# A minibinder against a DUF4178 domain, swap by swap

The binder covers a stretch of β-strands and neighboring loops on a DUF4178 domain-containing protein from Bacillales. Charged, polar and aromatic side chains share this surface, and the 63-residue minibinder lies against it with its first and third helices.

Target sequence: MGTLTITRFNGVEKFRLSESKAYCTYKHEEDGSKRIMMWFEAETDEEPMMTVPDTEGLHMNPNAEITIYLDELDLNHFGVRRYEIEAGYDHEQDNWDARLYYFEHQDVDRNVLMLEYKGQGVFGFQWKGSTTDICYYDGSKPDAILEVEGEFLLEEYEQW

Starting binder: MTTRELYDRVLAEYRALLDFVRDNPDIMRRNPQIRHQSLRDIPEYEKSLAKLAAAIAEEEARR

This is the structural model for those sequences.
């Protein structure tokens, strides 16, 4: 039972997670080196648990994702880890490391991600970040707070 | 932002994504995350455009 929550200036939009998956692969850097890239994707149910007046009747089923980079992955000694990602778009890698999709894709900044490996390919997952309001991209309203929490299942991939 | 303005913004992003996928086969082959995200994002944009178009039609009918 996971949730995606968008706390906006005018209330809370909340969705139940329909899929919560983790992926792992190697990212090939421009200098020929490799890094472990792990990303977490959250998708939500079609119907919201909560909406606000300006999206009532016109809501989306959002998704969100966040990416971390590791030197090594040892699940037996993973434990509990905290990651900070200041900017959702990584200009040096030309990649979104944290983003939200509601009506369109948008960066999520000032991210804190807490992960706990629970065994059997399952991660406990708590993510909080900040993004532009989903209806007011001009900055006329305060930033919204994104929170995603749940249990994410690691898919066994070497490459896509 | 008006519903029409949001629609136009989403449509521009959708078209840019379709162009990106068409024009960058090497990136799609070499980066499984970008490939996965791009192929998932296309139907999501189409869904958004359909909902926004319906909302625009409802707003215009109320005028």
């Amino acid at each position: 039972m996971g949730t995606l929550t968008i706390t906006r200036f005018n209330g809370v939009e909340k969705f139940r997670l329909s899929e919560s998956k983790a992926y792992c692969t190697y990212k090939h850097e421009e200098d020929g080196s490799k890094r472990i890239m792990m990303w977490f994707e959250a998708e939500t149910d079609e119907e919201p648990m909560m909406t606000v007046p300006d999206t009532e009747g016109l809501h989306m089923n959002p998704n969100a994702e966040i990416t971390i980079y590791l030197d090594e992955l040892d699940l037996n000694h993973f434990g509990v880890r905290r990651y900070e990602i200041e900017a959702g778009y990584d200009h040096e890698q030309d990649n979104w490391d944290a983003r939200l999709y509601y009506f369109e894709h948008q960066d999520v900044d000032r991210n804190v991600l807490m992960l706990e490996y629970k065994g059997q390919g399952v991660f406990g997952f708590q993510w909080k970040g900040s993004t532009t309001d989903i209806c007011y991209y001009d900055g006329s309203k305060p930033d919204a707070i994104l929170e995603v929490e749940g249990e994410f299942l690691l898919e066994e991939y070497e490459q896509w | 932002m008006t519903t029409r303005e949001l629609y136009d913004r989403v449509l521009a992003e959708y078209r840019a994504l379709l162009d990106f996928v068409r024009d960058n086969p090497d990136i799609m082959r070499r980066n499984p995350q970008i490939r996965h995200q791009s192929l998932r994002d296309i139907p999501e944009y189409e869904k958004s455009l359909a909902k926004l178009a319906a909302a625009i039609a409802e707003e215009e009918a109320r005028r």

Every structure and outcome here is computed, and none has been confirmed by experiment. Each round makes one or two swaps in the parent, meaning the best design so far, and compares the result with that parent.

## Round 1: S48A

Modeling suggests that with S48A the binder loses affinity for the target. In the parent, this helix 3 serine hydrogen-bonds to target Y101 and to the backbone of target F103. Alanine lacks the hydroxyl those bonds require, and the variant cannot be placed on the target with confidence. The small polar group probably helps hold the helix against the loop. The starting design remains the parent.

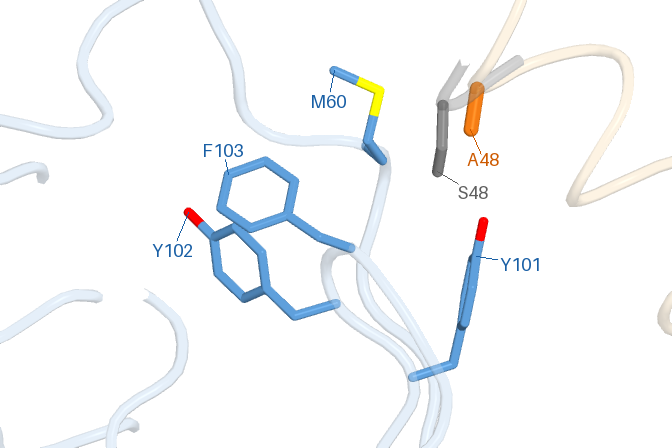
Binder swap S48A, with the old side chain in gray, the new one in orange, and target M60, Y101, Y102 and F103 in blue. Only one of the repeated predictions is pictured each time, with dashes for its possible hydrogen bonds; only those that persist from model to model count as bonds in the text.

## Round 2: H36R and L52F

The predicted binding verdict for H36R with L52F: improved. Both sit on helix 3. The histidine rests against target Y23 and hydrogen-bonds to target E41, whereas the arginine lies against target W39 and forms salt bridges with E41 and E65. A long, positive side chain is a natural match for these glutamates. At binder position 52, phenylalanine offers a larger hydrophobic face to leucine's old partners, target L58 and F103.

Either swap could account for the gain, since they arrive together. Both pass into the new parent.

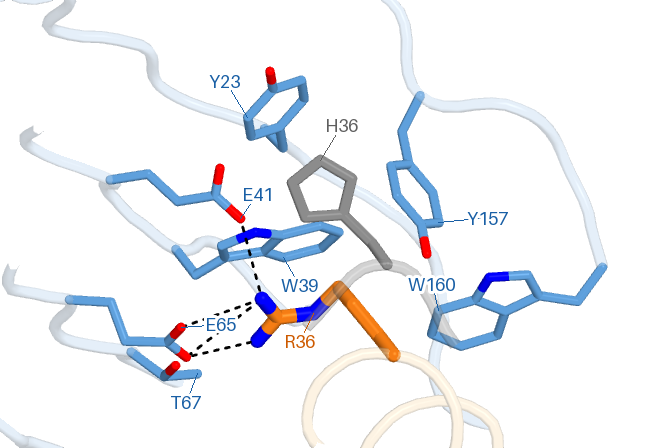
Binder swap H36R among target Y23, W39, E41 and E65.

## Round 3: R36K

The predicted affinity class for R36K is compromised. Lysine keeps the positive charge, the contact with target W39 and the salt bridge to target E65, and it also touches target W160. However, it loses the bridge to target E41. Charge alone seems insufficient: arginine's broad guanidinium group can span neighboring carboxylates more readily than lysine's compact amine. The parent keeps R36.

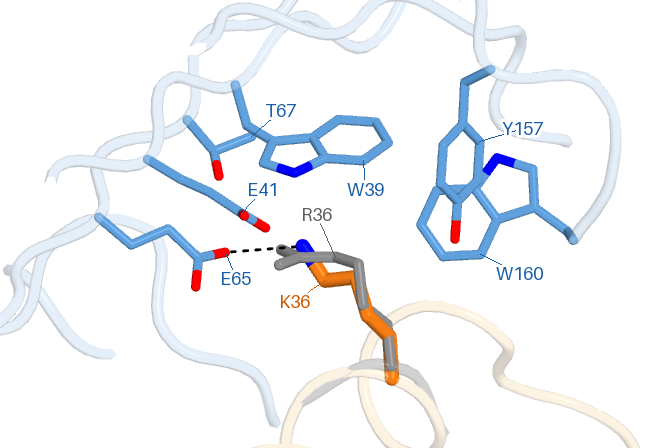
Binder swap R36K beside target W39, E41, E65 and W160.

## Round 4: R9E

For R9E, computed affinity shows a steep decline from the parent. Binder R9, on helix 1, forms a salt bridge with target E104 and leans on target Y137. The variant has no reliable placement, so its contacts are unknown. Reversing the charge plausibly turns attraction to E104 into repulsion. R9 stays.

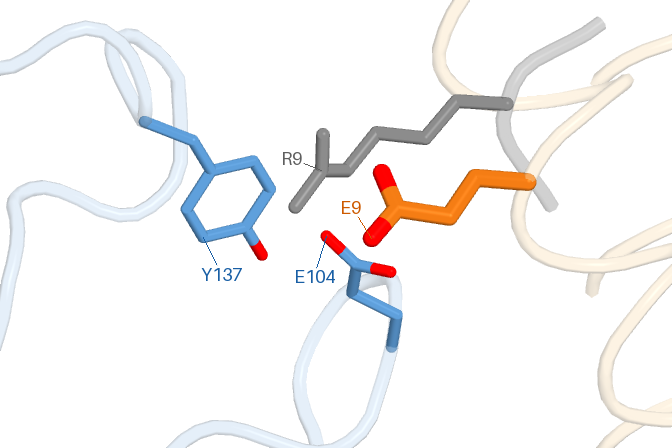
Binder swap R9E with target E104 and Y137.

## Round 5: D41T

Modeling suggests that after D41T the binder retains about the same affinity. The aspartate, on helix 3, pairs with target R99 and touches target H105. Threonine trades these contacts for a hydrogen bond to R99, while binder R35 picks up a contact with target W160. The negative charge appears dispensable when another small polar group takes its place. With no clear gain, the parent keeps D41.

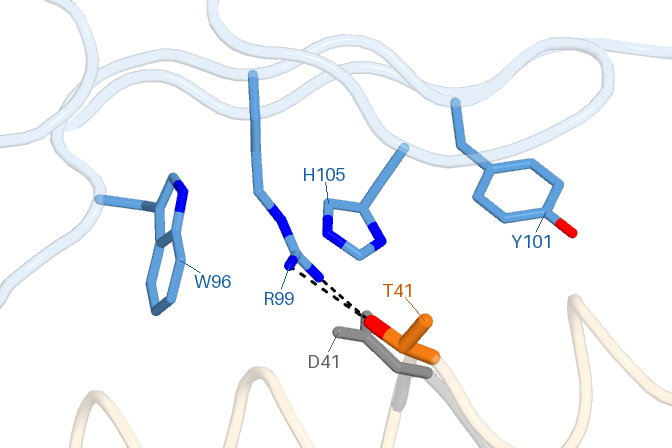
Binder swap D41T near target W96, R99, Y101 and H105.

## Round 6: Q37D

The modeled verdict on Q37D is that binding worsens. This helix 3 glutamine hydrogen-bonds to target E65 and the backbone of target W96, and lies against W96 and R99. Aspartate gains a salt bridge to R99, but gives up the hydrogen bonds and brings a negative charge close to E65. The new ion pair apparently does not repay those costs, and the swap is dropped.

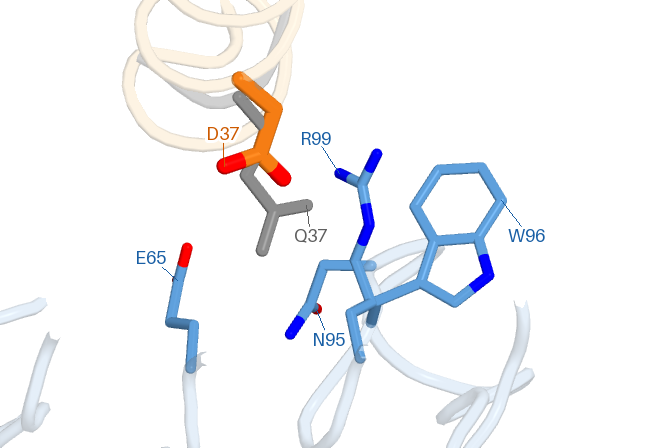
Binder swap Q37D among target E65, N95, W96 and R99.

## Round 7: R40Y and S48F

Predicted affinity class for R40Y with S48F: severely compromised. In the parent's helix 3, R40 forms salt bridges with target E41 and E65, while S48 hydrogen-bonds to target Y101 and the F103 backbone. The swaps remove the arginine's charge and the serine's hydroxyl, adding a bulky ring at each site. No dependable complex emerges, and the damage cannot be divided between them. Neither is kept.

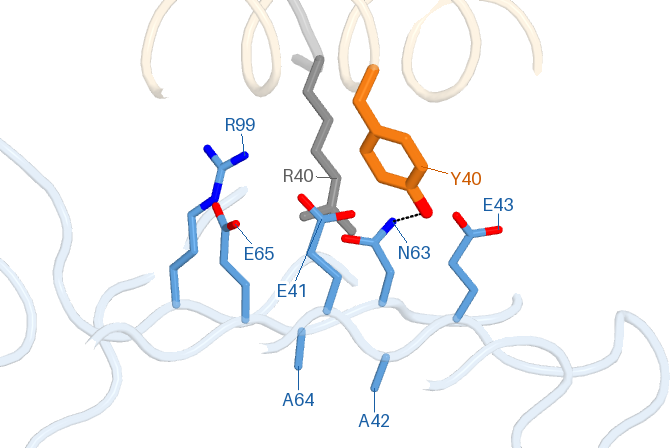
Binder swap R40Y with target E41, E43, E65 and R99.

## Round 8: L6E

With L6E, predicted affinity falls far below the parent's. The leucine on helix 1 makes a hydrophobic contact with target F103. Glutamate loses that contact and sits close to the like charge of target E104. Farther away, binder K47 loses its salt bridge to target E46, and binder E44 comes near target E43. Repulsion and lost packing probably both contribute. The parent keeps L6.

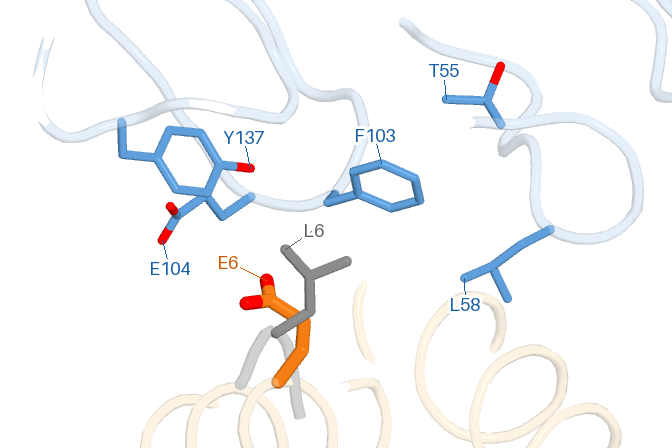
Binder swap L6E near target L58, F103, E104 and Y137.

## Round 9: R40L

Modeling suggests that R40L costs the binder a great deal of affinity. Leucine suits a helix, but it cannot replace the arginine's salt bridges to target E41 and E65, and the variant finds no convincing position on the target. Because this swap comes alone, it points to binder R40 as an anchor, most likely through charge pairing. The arginine stays.

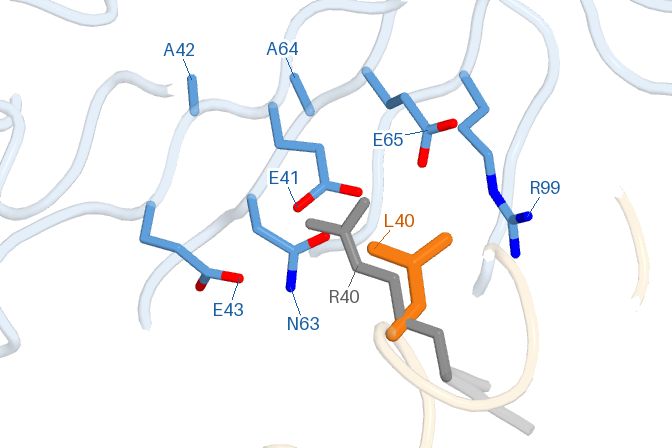
Binder swap R40L beside target E41, E43, N63 and E65.

## Round 10: R36F

The predicted binding verdict for R36F: much worsened. A phenyl ring could in principle lie against target W39 as the arginine does, but it offers no polar partner to target E41 or E65. Histidine, lysine and arginine each engage this acidic patch, so losing that ability is a likely cause, although the variant's placement is too uncertain to show it. The parent is unchanged.

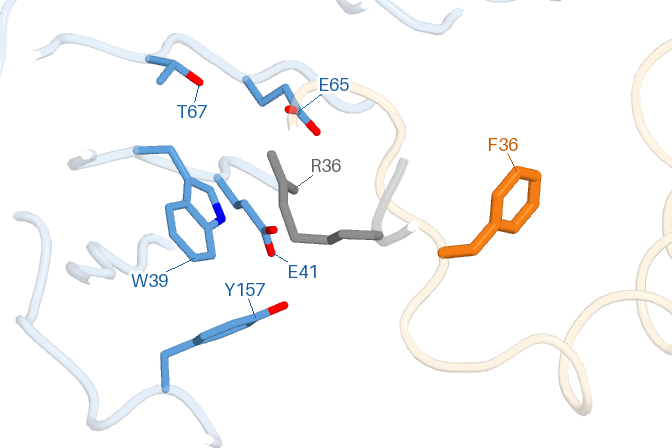
Binder swap R36F, laid onto the parent's pose, with target W39, E41 and E65.

## Round 11: M1Y and F52R

Together, M1Y and F52R put predicted affinity in the severely compromised class. Binder M1, in the loop at the start of the chain, touches target Y137, and binder F52 nestles against target L58 and F103. The variant yields no trustworthy arrangement. Putting a charge against that hydrophobic pair looks costly, but the tyrosine may contribute too. Both swaps are discarded.

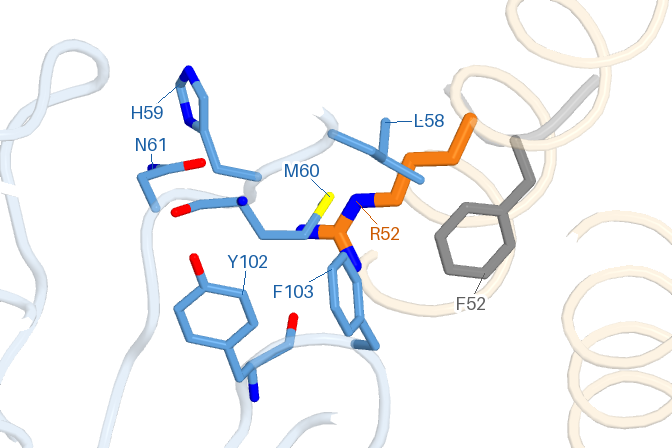
Binder swap F52R, laid onto the parent's pose, near target L58, M60 and F103.

## Round 12: V10Y

For V10Y, modeled affinity registers a large decline from the parent. The valine on helix 1 only grazes target F103. Tyrosine presses against target F103 and E104 and hydrogen-bonds to the F103 backbone, yet its neighbors let go: binder T3 loses target E56, binder L6 loses F103, and binder R9 loses target Y137. The large ring may wedge helix 1 out of position, gaining local contact at the expense of the overall fit. V10 stays.

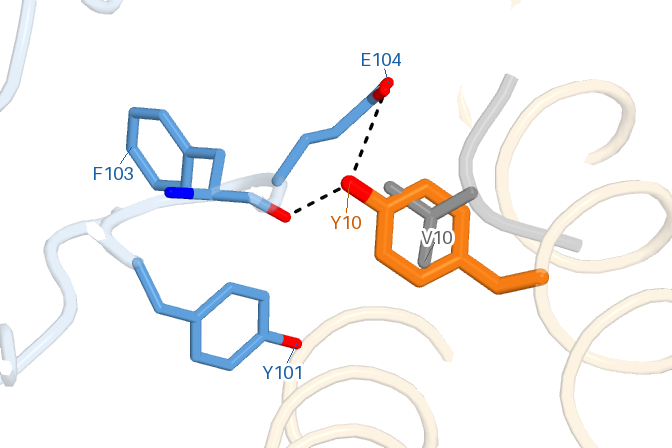
Binder swap V10Y with target Y101, F103 and E104.

## Round 13: K47P

Modeling suggests that the binder loses affinity upon K47P. The lysine, on helix 3, forms a salt bridge with target E46, lies along M60 and hydrogen-bonds to N61. Proline makes no lasting contact with the target. It also lacks the backbone NH that a regular helix needs, and the resulting distortion could explain why the distant binder R36 loses its bridge to target E65. The parent keeps K47.

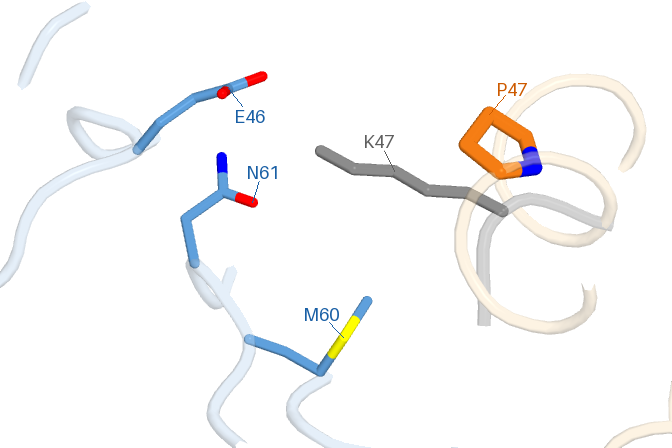
Binder swap K47P beside target E46, M60 and N61.

## Round 14: E44Y

The computed verdict on E44Y is that binding improves. The helix 3 glutamate hydrogen-bonds to target N63 and meets target Y101 through packing and a backbone hydrogen bond. Tyrosine fits against target M60, N61, N63, Y101 and Y102, and hydrogen-bonds to the backbones of N61, Y101 and Y102. Its ring seems to fill space between the loops while still providing a polar tip.

The binder also shifts on the target. Its P32 reaches target T25 and its Q33 regains target W39, while its L6 leaves target F103, so some of the gain may come from the new seating. Y44 joins the parent.

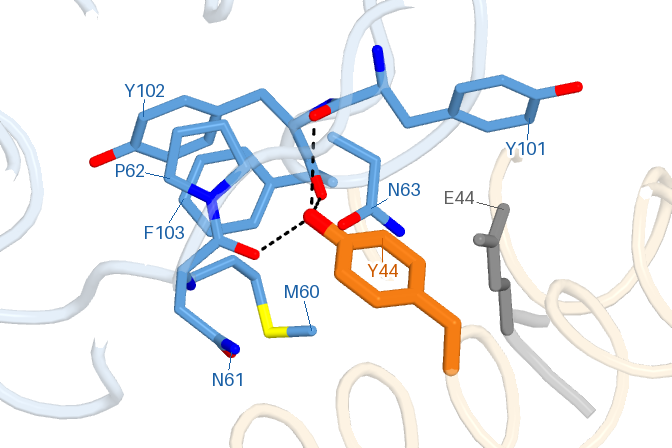
Binder swap E44Y among target M60, N61, N63, Y101 and Y102.

## Round 15: V10D and R40M

Predicted affinity class for V10D with R40M: severely compromised. In this parent, V10 rests on target F103 and R40 bridges target E41 and E65. The swaps bring a charge to a hydrophobic contact and remove one from an acidic patch, and the binder's position becomes uncertain. Round 9 suggests that losing R40 could be enough, so the effect of V10D is unresolved. Neither carries forward.

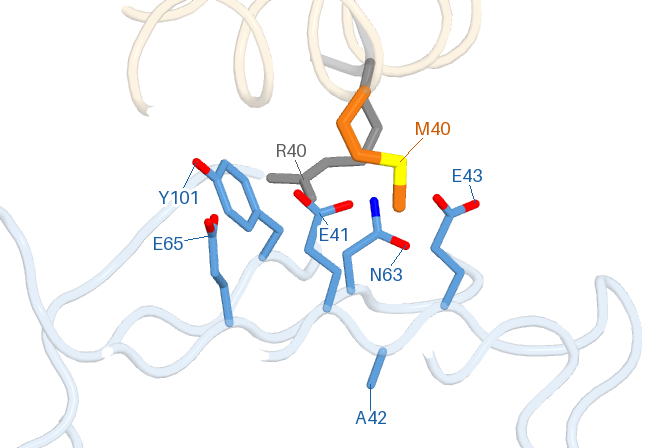
Binder swap R40M, laid onto the parent's pose, with target E41, E43, E65 and Y101.

## Round 16: D41W

With D41W, expected affinity declines from the parent's. Binder D41 now touches and hydrogen-bonds to target Y101, and tryptophan does the same. Elsewhere, binder Q33 loses its hydrogen bond to target N95, while binder L6 and R40 gain some packing. These contacts do not clearly explain the result. Since threonine is tolerated in an earlier parent, size is one possible cause. D41 stays.

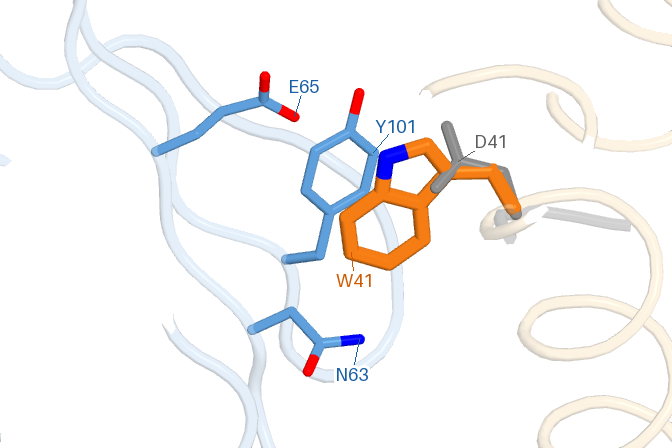
Binder swap D41W near target N63, E65 and Y101.

## Round 17: Q37R

Modeling suggests that with Q37R the binder gains affinity. The glutamine touches and hydrogen-bonds to target E65. Arginine makes a salt bridge there instead, and reaches on to hydrogen-bond with target N95 and the W96 backbone, despite the nearby positive charge of target R99. Read alongside Q37D, this implies that complementing E65 and donating hydrogen bonds matter more here than pairing with R99. R37 is adopted.

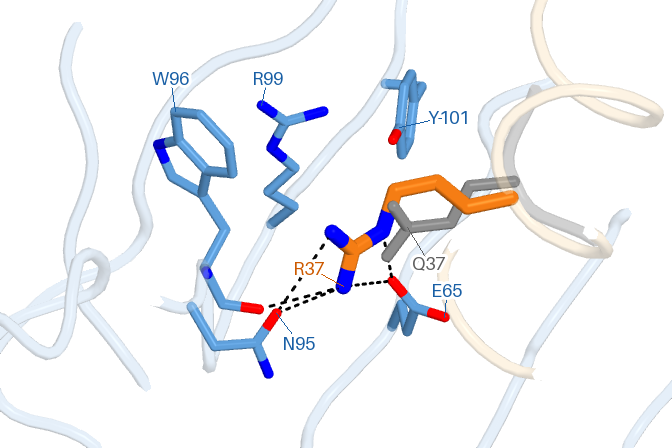
Binder swap Q37R among target E65, N95, W96 and R99.

## Round 18: Q33F

The predicted binding verdict for Q33F: worsened. Near the start of helix 3, the glutamine lies against target M37 and W39 and hydrogen-bonds to target T67 and N95. Phenylalanine preserves the packing and touches N95, but cannot form those bonds. Binder P32 also loses target W39, and binder Y44 its packing against target N61. These losses apparently outweigh a restored salt bridge between binder D41 and target R99. The parent keeps Q33.

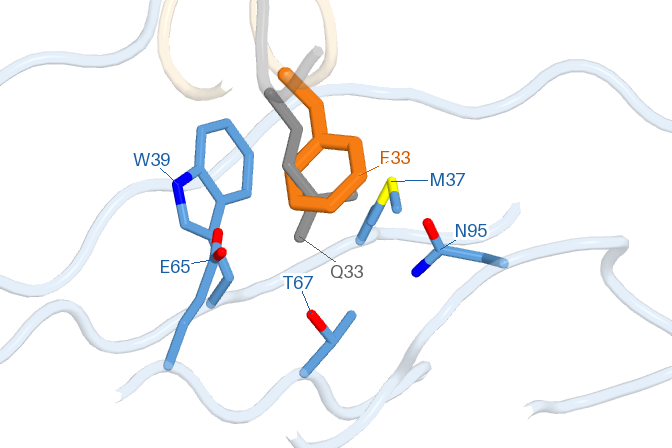
Binder swap Q33F beside target M37, W39, T67 and N95.

## The resulting design

The best design overall comes from round 17 and carries H36R, Q37R, E44Y and L52F. It is predicted to bind far better than the starting design, and its interface is modeled with confidence.

Final binder: MTTRELYDRVLAEYRALLDFVRDNPDIMRRNPQIRRRSLRDIPYYEKSLAKFAAAIAEEEARR

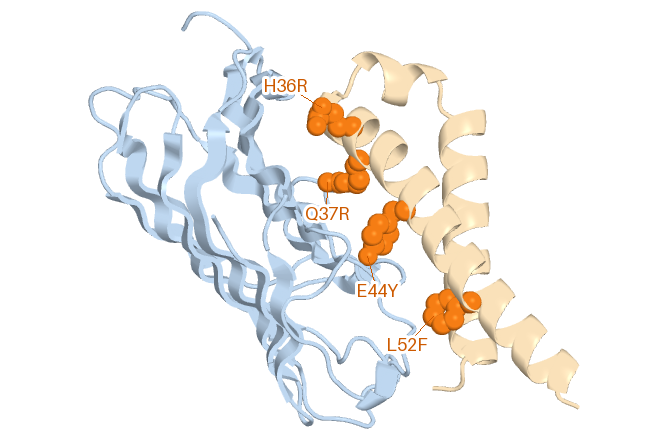
The whole final complex, with the target in pale blue, the binder in pale orange and the side chains that differ from the start as orange spheres.

## What this target wants from a binder

The predictions favor arginines at binder positions 36, 37 and 40, facing target E41 and E65. Hydrophobic replacements at 36 or 40 are very costly, even lysine falls short at 36, and aspartate is unfavorable at 37. Nearby, position 33 does better with glutamine, which can both pack and hydrogen-bond, than with phenylalanine.

Farther along helix 3, the models favor tyrosine at 44 between the target's loops, lysine over proline at 47, and serine over alanine at 48. Position 41 accepts a small polar residue more readily than tryptophan. A hydrophobic side chain at 52 suits target L58 and F103, though the benefit of phenylalanine over leucine is never isolated.

On helix 1, the preferred pattern is leucine at 6, arginine at 9 and a compact valine at 10, facing target F103, E104 and Y137. The predictions argue against adding negative charge near target E104 or E65, and against adding bulk that displaces neighboring contacts or sacrifices existing hydrogen bonds.